# Side-chain requirements of a nanobody interface with AsnC

A surface that mixes charged side chains, exposed backbone and small nonpolar patches poses a difficult problem: a binder must cover the nonpolar parts while compensating the polar groups for the water they lose. The site examined here, formed by helices and loops of the regulatory protein AsnC, was of this kind. All structures and binding outcomes below were computed, and none was measured.

Target sequence: MDDVDRKLIGLLRHNARASVAQLATKLGVSRGTVSNRMVRLEDDGVVVGYSVRLRPDVEPNDIRAWMSIAVEGNETRKVIASLLGEPGVASLHDTNGRWDLLAELRASSLSELSSILERIRLDKGISSTETSIHLQTYRLS

Starting nanobody: QLQLVESGGGLVQAGGSMRLSCAASRNIATLYNGWHRQAPGKQRELVAKIYLEYTGYADSVKGRFTISRDNTKNTVYLQMNSLKVEDTAVYYCAAYSRSENRFYWGQGTQVTVSS

Predicted starting complex, target first:
């Protein structure tokens, strides 16, 4: 992956709907170069997909939370494997410090969030959790 | 797209045992599965879950109930031992498909524990 690929990815992070012509102008390369690089990035699995963000009134009740998880002893791999199948867990990360894992939770209601938490509590390797519900999300761009 | 059919419910004396079965219409090996129950006038509660070989149980049933899965038969089981009157409920089988981001539910099977 070279500098053109990195800059292309950066432009796509900002606007994935940018035209090939716009991308070519910003990168200082031909449209053919942009097209070939985009196909290769996708085919090689560097770009795994695209997504959309919706305004809040189209997708009401999009509740997100972070859950910090402490795991007993050598149970971490077992807990990770179980949580990867858990409904409502959007991502899962190893962390340093007092917590072992950080999970991103996504629910359509507080009732659904409660159900997610109740299901996670059934995992015997989890010693404690702390959940922080996102009240407002701020964007840098 | 996925059909779940529970069976094995009925009337049982307190202290007895019963096994529920949940037959799935397609392969469930990579799905999250759970057994839920709903007693009259109460909210539905999760009692047991299974994902791959990992299981979890509600405190009210731990040590008495065992969830298992036979992937060759596409069937999830709930073995219920030392049954109590408080276990009386409609029991529902659930499956979650992460690729479809969708829960599937069975129609439920009645379990009645008599004293």

Residues were numbered sequentially along each chain, without an antibody scheme. In the starting model, binder Tyr32, Tyr96 and Phe103 gathered around target Pro87, while binder Tyr51 and Tyr54 lay along the target helix spanning Lys78 to Gly85. Binder Lys49 and Arg98 supplied polar contacts, and framework Leu46 met target Arg119 and Leu122. Each variant was made from, and compared with, the best design up to that point, termed the template.

## 1. Tyr57Met

Binder Tyr57, in CDR2, only grazed target Leu122. Its replacement by methionine was predicted to stabilize the complex, and the variant became the template. Met57 made equally marginal contact with that leucine, so the contacts did not explain the gain.

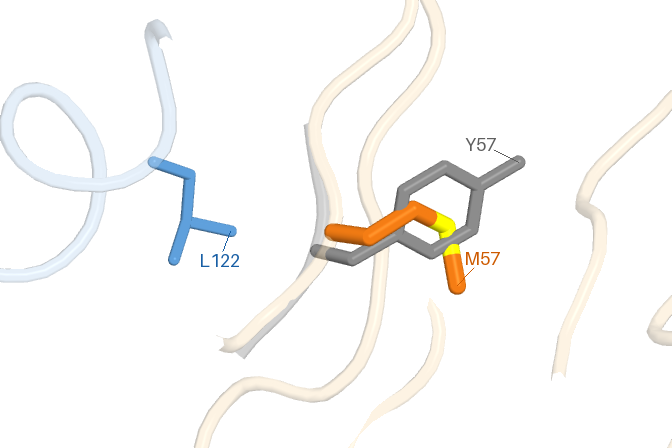
Tyr57Met beside target Leu122, with the old side chain gray, the new one orange and the target blue, as in all close-ups. These views use one predicted model apiece and draw its polar contacts as dashes; the discussion ignores those that don't recur across predictions.

## 2. Asn101Arg

Arginine replaced Asn101, a CDR3 residue with no persistent partner on the target. The substitution was predicted to be neutral and was not retained. Arg101 found no partner either, which suggested that its added length and charge went unused.

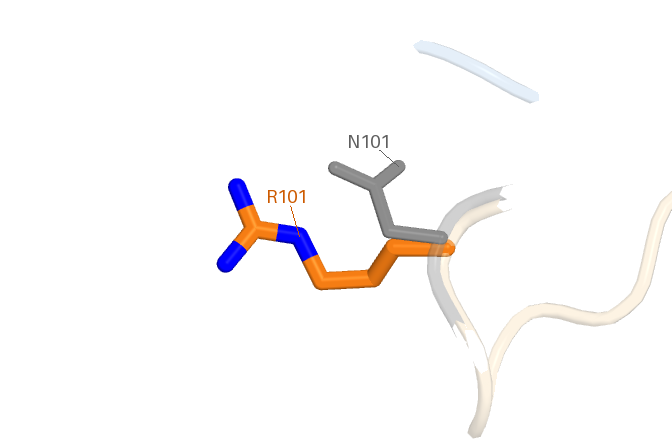
Asn101Arg, with no target residue near enough to be drawn.

## 3. Tyr96Leu

Tyr96 of CDR3, which rested against target Pro87, was changed to leucine. Predicted affinity fell sharply, and the template was kept. The variant could not be placed reliably on the target. Aromatic faces associate favorably with proline rings, and a branched aliphatic side chain probably could not reproduce that interaction.

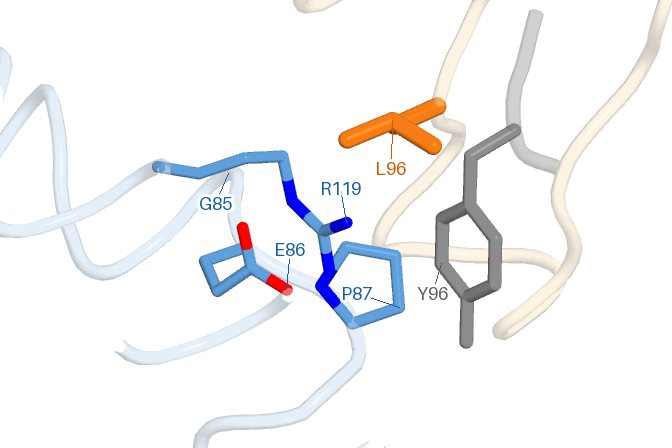
Tyr96Leu with target Gly85, Glu86, Pro87 and Arg119.

## 4. Tyr96Lys

The same tyrosine beside target Pro87 was next exchanged for lysine. This was predicted to be strongly deleterious, so Tyr96 stayed. No dependable binding arrangement emerged. With both a nonpolar and a charged replacement disfavored, loss of the ring was the simplest common explanation.

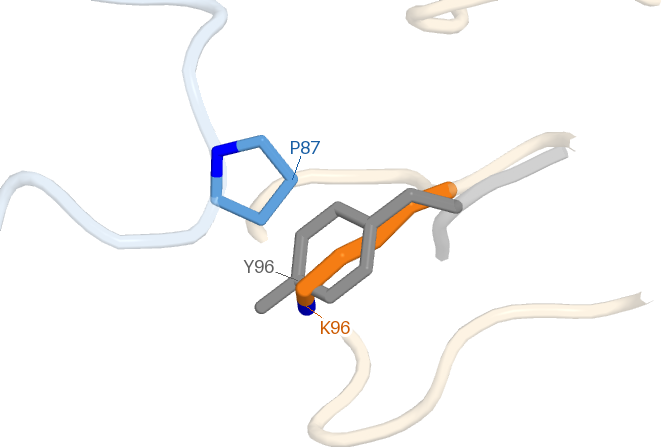
Tyr96Lys beside target Pro87.

## 5. Tyr51Leu

In the template, Tyr51 of CDR2 lay against target Gly85. Leucine at this position was expected to hurt binding severely and was set aside. The model gave no trustworthy orientation for the variant. Glycine leaves the helix backbone accessible, and a broad ring may have covered that surface better than leucine could.

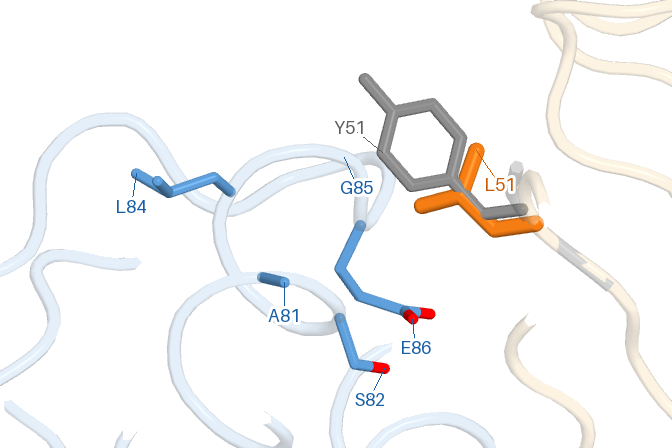
Tyr51Leu with target Ala81, Ser82, Leu84, Gly85 and Glu86.

## 6. Tyr32Arg

Arginine was introduced in CDR1 in place of Tyr32, which contacted target Pro87 and Arg119. The change was predicted to destabilize the complex greatly and was discarded. The binding geometry became uncertain, plausibly because the proline lost an aromatic partner while a positive charge arrived near the target's arginine.

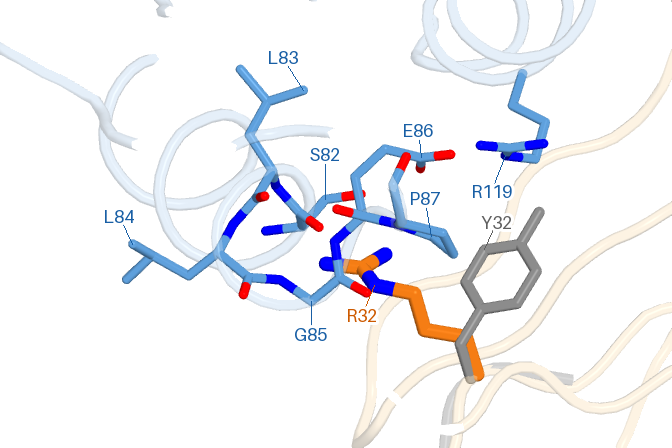
Tyr32Arg laid onto the template's pose, with target residues including Glu86, Pro87 and Arg119.

## 7. Phe103Leu

Phe103 of CDR3 also touched target Pro87 and Arg119 in the template. With leucine in its place, predicted affinity was much lower, and phenylalanine was retained. New contacts could not be assigned with confidence. Because both residues are hydrophobic, the size and flat shape of the ring probably mattered.

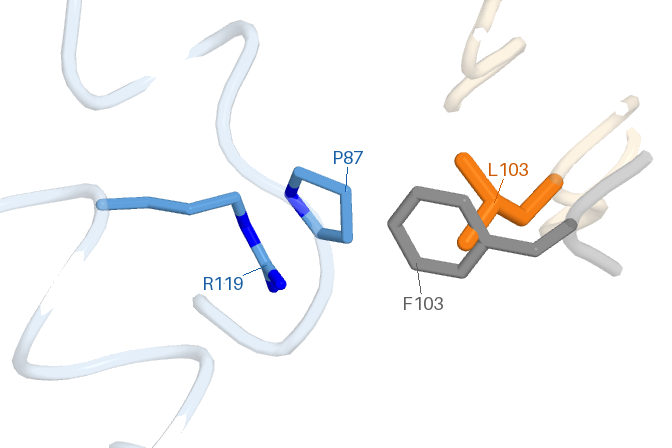
Phe103Leu with target Pro87 and Arg119.

## 8. Arg98Phe

Arg98 of CDR3, hydrogen-bonded to the backbone of target Leu84 and Glu86, was replaced by phenylalanine. Predicted affinity was essentially unchanged, and the template stood. The nanobody adopted a different pose, in which Phe98 lay against target Arg77 and Ile80. Nonpolar contact may have offset the lost hydrogen bonds, although the altered pose meant that the two residues could not be regarded as interchangeable.

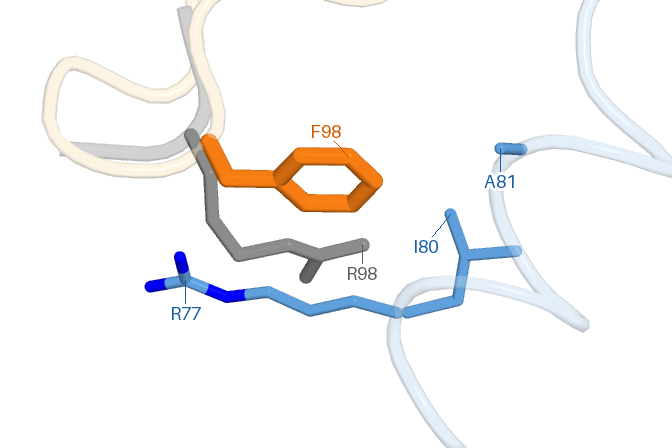
Arg98Phe with target Arg77, Ile80 and Ala81, the old binder laid onto the new pose.

## 9. Ser97Val

Valine was substituted for Ser97, a CDR3 residue that did not consistently reach the target. Predicted affinity rose, and Val97 joined Met57 in the template. The valine likewise lacked a stable target contact, so any benefit was presumably indirect. Its β-branched side chain might have steadied the backbone between binder Tyr96 and Arg98.

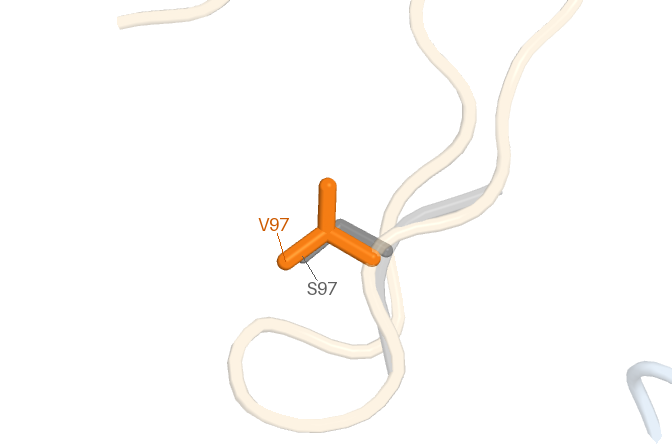
Ser97Val, with no target residue within drawing distance.

## 10. Met57Leu

Binder Met57, at the margin of target Leu122, was changed to leucine. The exchange was expected neither to help nor to hurt, and methionine remained. Leu57 brushed the same residue, in a contact apparently too slight to discriminate between the two shapes.

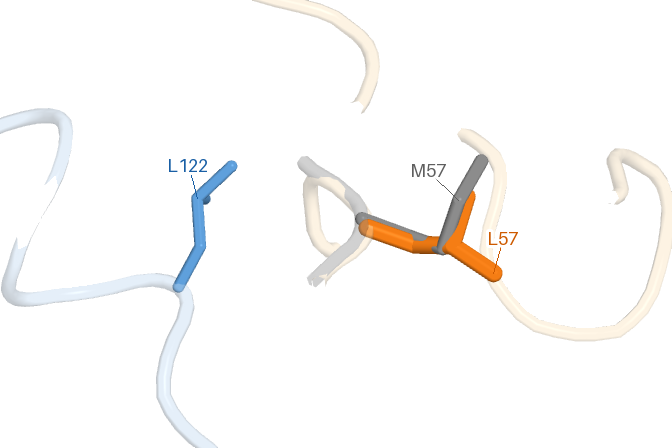
Met57Leu beside target Leu122.

## 11. Tyr32Trp

Tryptophan took the place of binder Tyr32, whose ring lay against target Pro87 and Arg119. The substitution was predicted to be beneficial and was carried forward. Trp32 preserved those contacts and extended to target Glu86, suggesting that the larger indole covered the loop more completely.

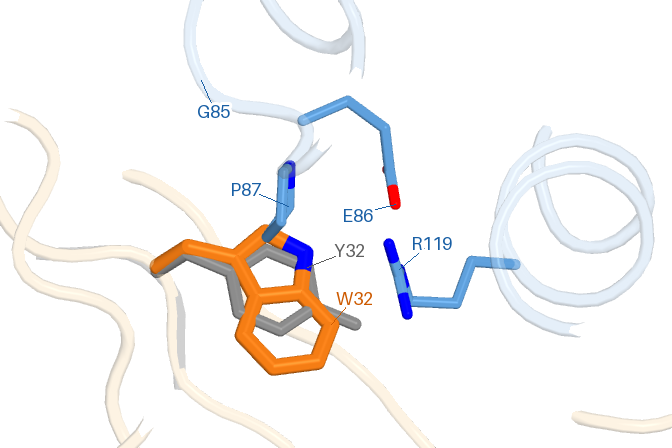
Tyr32Trp with target Gly85, Glu86, Pro87 and Arg119.

## 12. Trp32Lys

Binder Trp32, now spanning target Glu86, Pro87 and Arg119, was replaced by lysine. Predicted affinity fell steeply, and tryptophan was kept. The variant had no well-defined placement. Although lysine could in principle pair with the glutamate, the result echoed that for arginine and implied that a flexible cation was a poor substitute for a ring here.

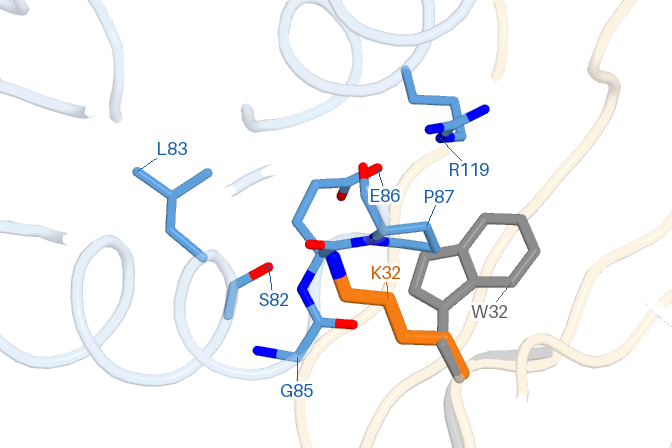
Trp32Lys laid onto the template's pose, with target residues including Glu86, Pro87 and Arg119.

## 13. Trp32Phe

The same tryptophan, over target Glu86, Pro87 and Arg119, was changed to phenylalanine. This was predicted to destabilize the complex, though less than lysine had, and was not adopted. Phe32 touched the same residues, and binder Phe103 gained contact with target Arg119. A smaller ring thus seemed sufficient to hold the arrangement, but probably buried less surface than the indole.

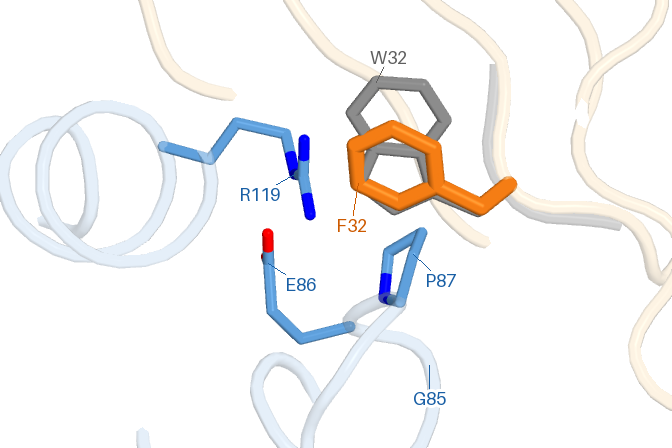
Trp32Phe with target Gly85, Glu86, Pro87 and Arg119.

## 14. Leu31Tyr

Leu31 of CDR1, which had no lasting interaction with the target, was exchanged for tyrosine. The effect was predicted to be neutral, leaving the template unaltered. Tyr31 also remained unengaged. An extra ring apparently offered little without a surface to meet, even directly beside binder Trp32.

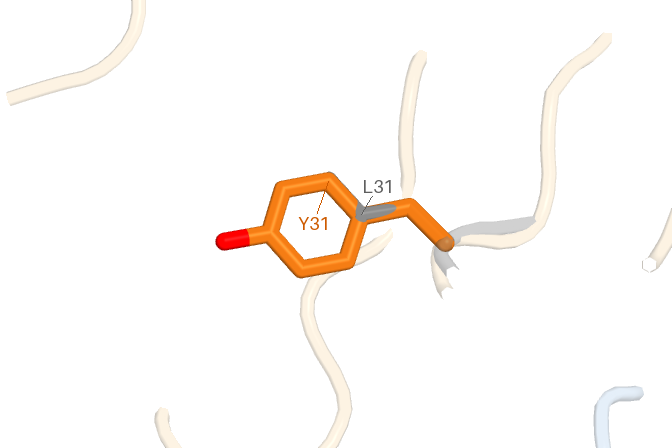
Leu31Tyr, with no target residue close enough to show.

## 15. Met57Tyr

Binder Met57, still in glancing contact with target Leu122, was returned to the original tyrosine. Predicted affinity held about level, and Met57 was retained. Tyr57 again only skimmed the leucine. The earlier advantage of methionine was therefore not reproduced in a binder carrying Trp32 and Val97. It may have depended on that background or reflected variability in the predictions; the contacts did not decide the matter.

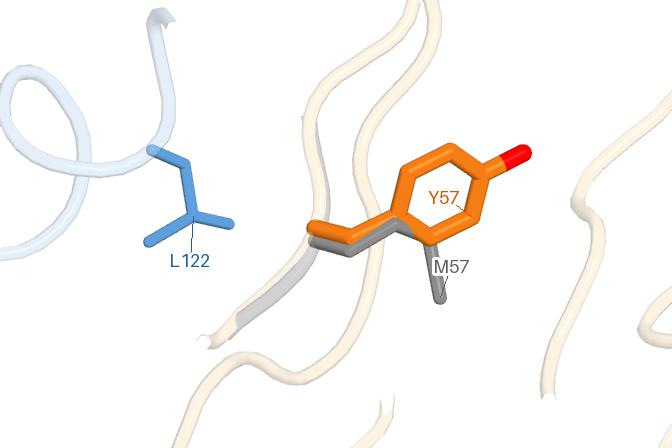
Met57Tyr beside target Leu122.

## 16. Lys49Arg

Lys49 of CDR2 formed salt bridges with target Glu86 and Asp123, donated a hydrogen bond to the backbone of target Arg119 and leaned against target Leu122. Arginine in its place was expected to hurt binding, and lysine stayed. Arg49 kept the salt bridges and hydrogen-bonded to target Ser82, while binder Trp32 gained a hydrogen bond to target Glu86. However, the backbone bond and the leucine contact were lost. The bulkier guanidinium group probably matched the charge of this site without matching its geometry.

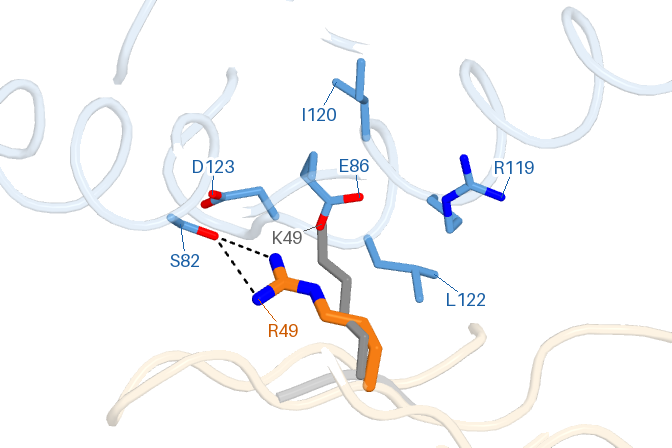
Lys49Arg with target Ser82, Glu86, Arg119, Ile120, Leu122 and Asp123.

## 17. Tyr51Leu

Leucine was substituted for binder Tyr51 in the current template, where the ring covered target Ser82 and Gly85. Predicted affinity was again far lower, and the variant was dropped. This time a pose was obtained, with Leu51 touching the same residues. Binder Trp32 gained a hydrogen bond to target Glu86, and binder Leu46 met target Glu118 through packing and a backbone hydrogen bond. These contacts did not account for the loss, but its recurrence in two backgrounds suggested that the breadth of the tyrosine mattered.

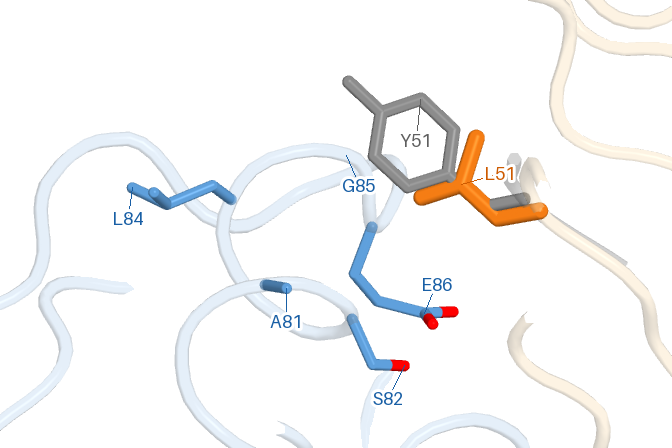
Tyr51Leu in the later template, with target Ala81, Ser82, Leu84, Gly85 and Glu86.

## 18. Lys49Val

Valine replaced binder Lys49, which bridged target Glu86 and Asp123 and also engaged target Arg119 and Leu122. The substitution was predicted to be highly deleterious and was rejected. No credible docking geometry remained. Short and uncharged, valine presumably left the carboxylates without a binder counter-charge, a greater disruption than arginine had caused.

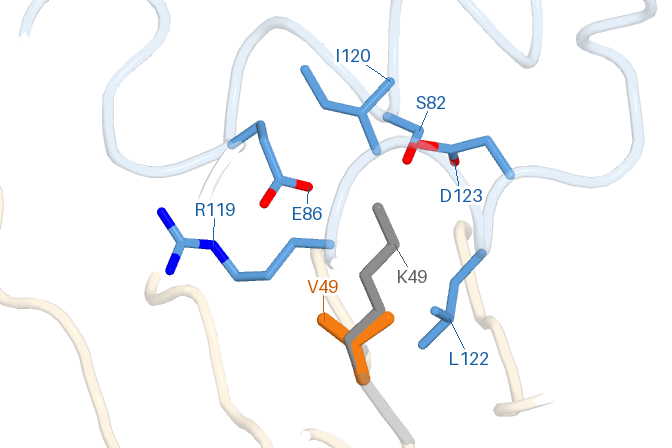
Lys49Val laid onto the template's pose, with target residues including Glu86, Arg119, Leu122 and Asp123.

## The resulting design and the preferences of the site

The best design of the series was Tyr32Trp/Tyr57Met/Ser97Val. Its predicted affinity was much higher than that of the starting nanobody, although its interface was modelled with only moderate confidence.

Final sequence: QLQLVESGGGLVQAGGSMRLSCAASRNIATLWNGWHRQAPGKQRELVAKIYLEYTGMADSVKGRFTISRDNTKNTVYLQMNSLKVEDTAVYYCAAYVRSENRFYWGQGTQVTVSS

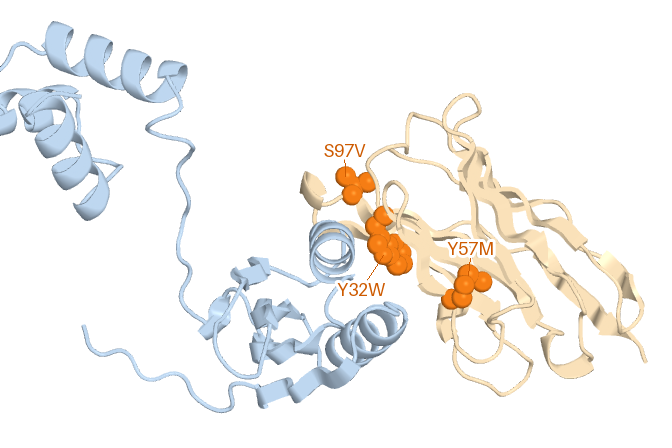
The final complex, with the target pale blue, the binder pale orange and side chains that differ from the start as orange spheres.

The predictions favored an aromatic enclosure of target Pro87, built from binder Trp32, Tyr96 and Phe103. At position 32, tryptophan ranked above both smaller rings. They also favored binder Tyr51 over target Ser82 and Gly85, and lysine at binder position 49, between target Glu86 and Asp123. Valine was preferred at binder position 97, probably for an indirect reason.

Other binder positions were less clearly constrained. Positions 31 and 101 tolerated the substitutions tried, and position 57 showed no consistent preference. Arg98, finally bonded to the backbone of target Glu86 and Val89, gave way to phenylalanine without predicted loss, but in another pose. Binder Leu46, Tyr54 and Lys62 made contacts but were never varied, so their importance remained unknown, as did the cost of Lys62 lying near the like charge of target Lys124.

Overall, the models favored broad rings around a well-fitted lysine. They argued against leucine at binder positions 51, 96 and 103, against positive charge at 32 and 96, and against replacing Lys49, even with arginine.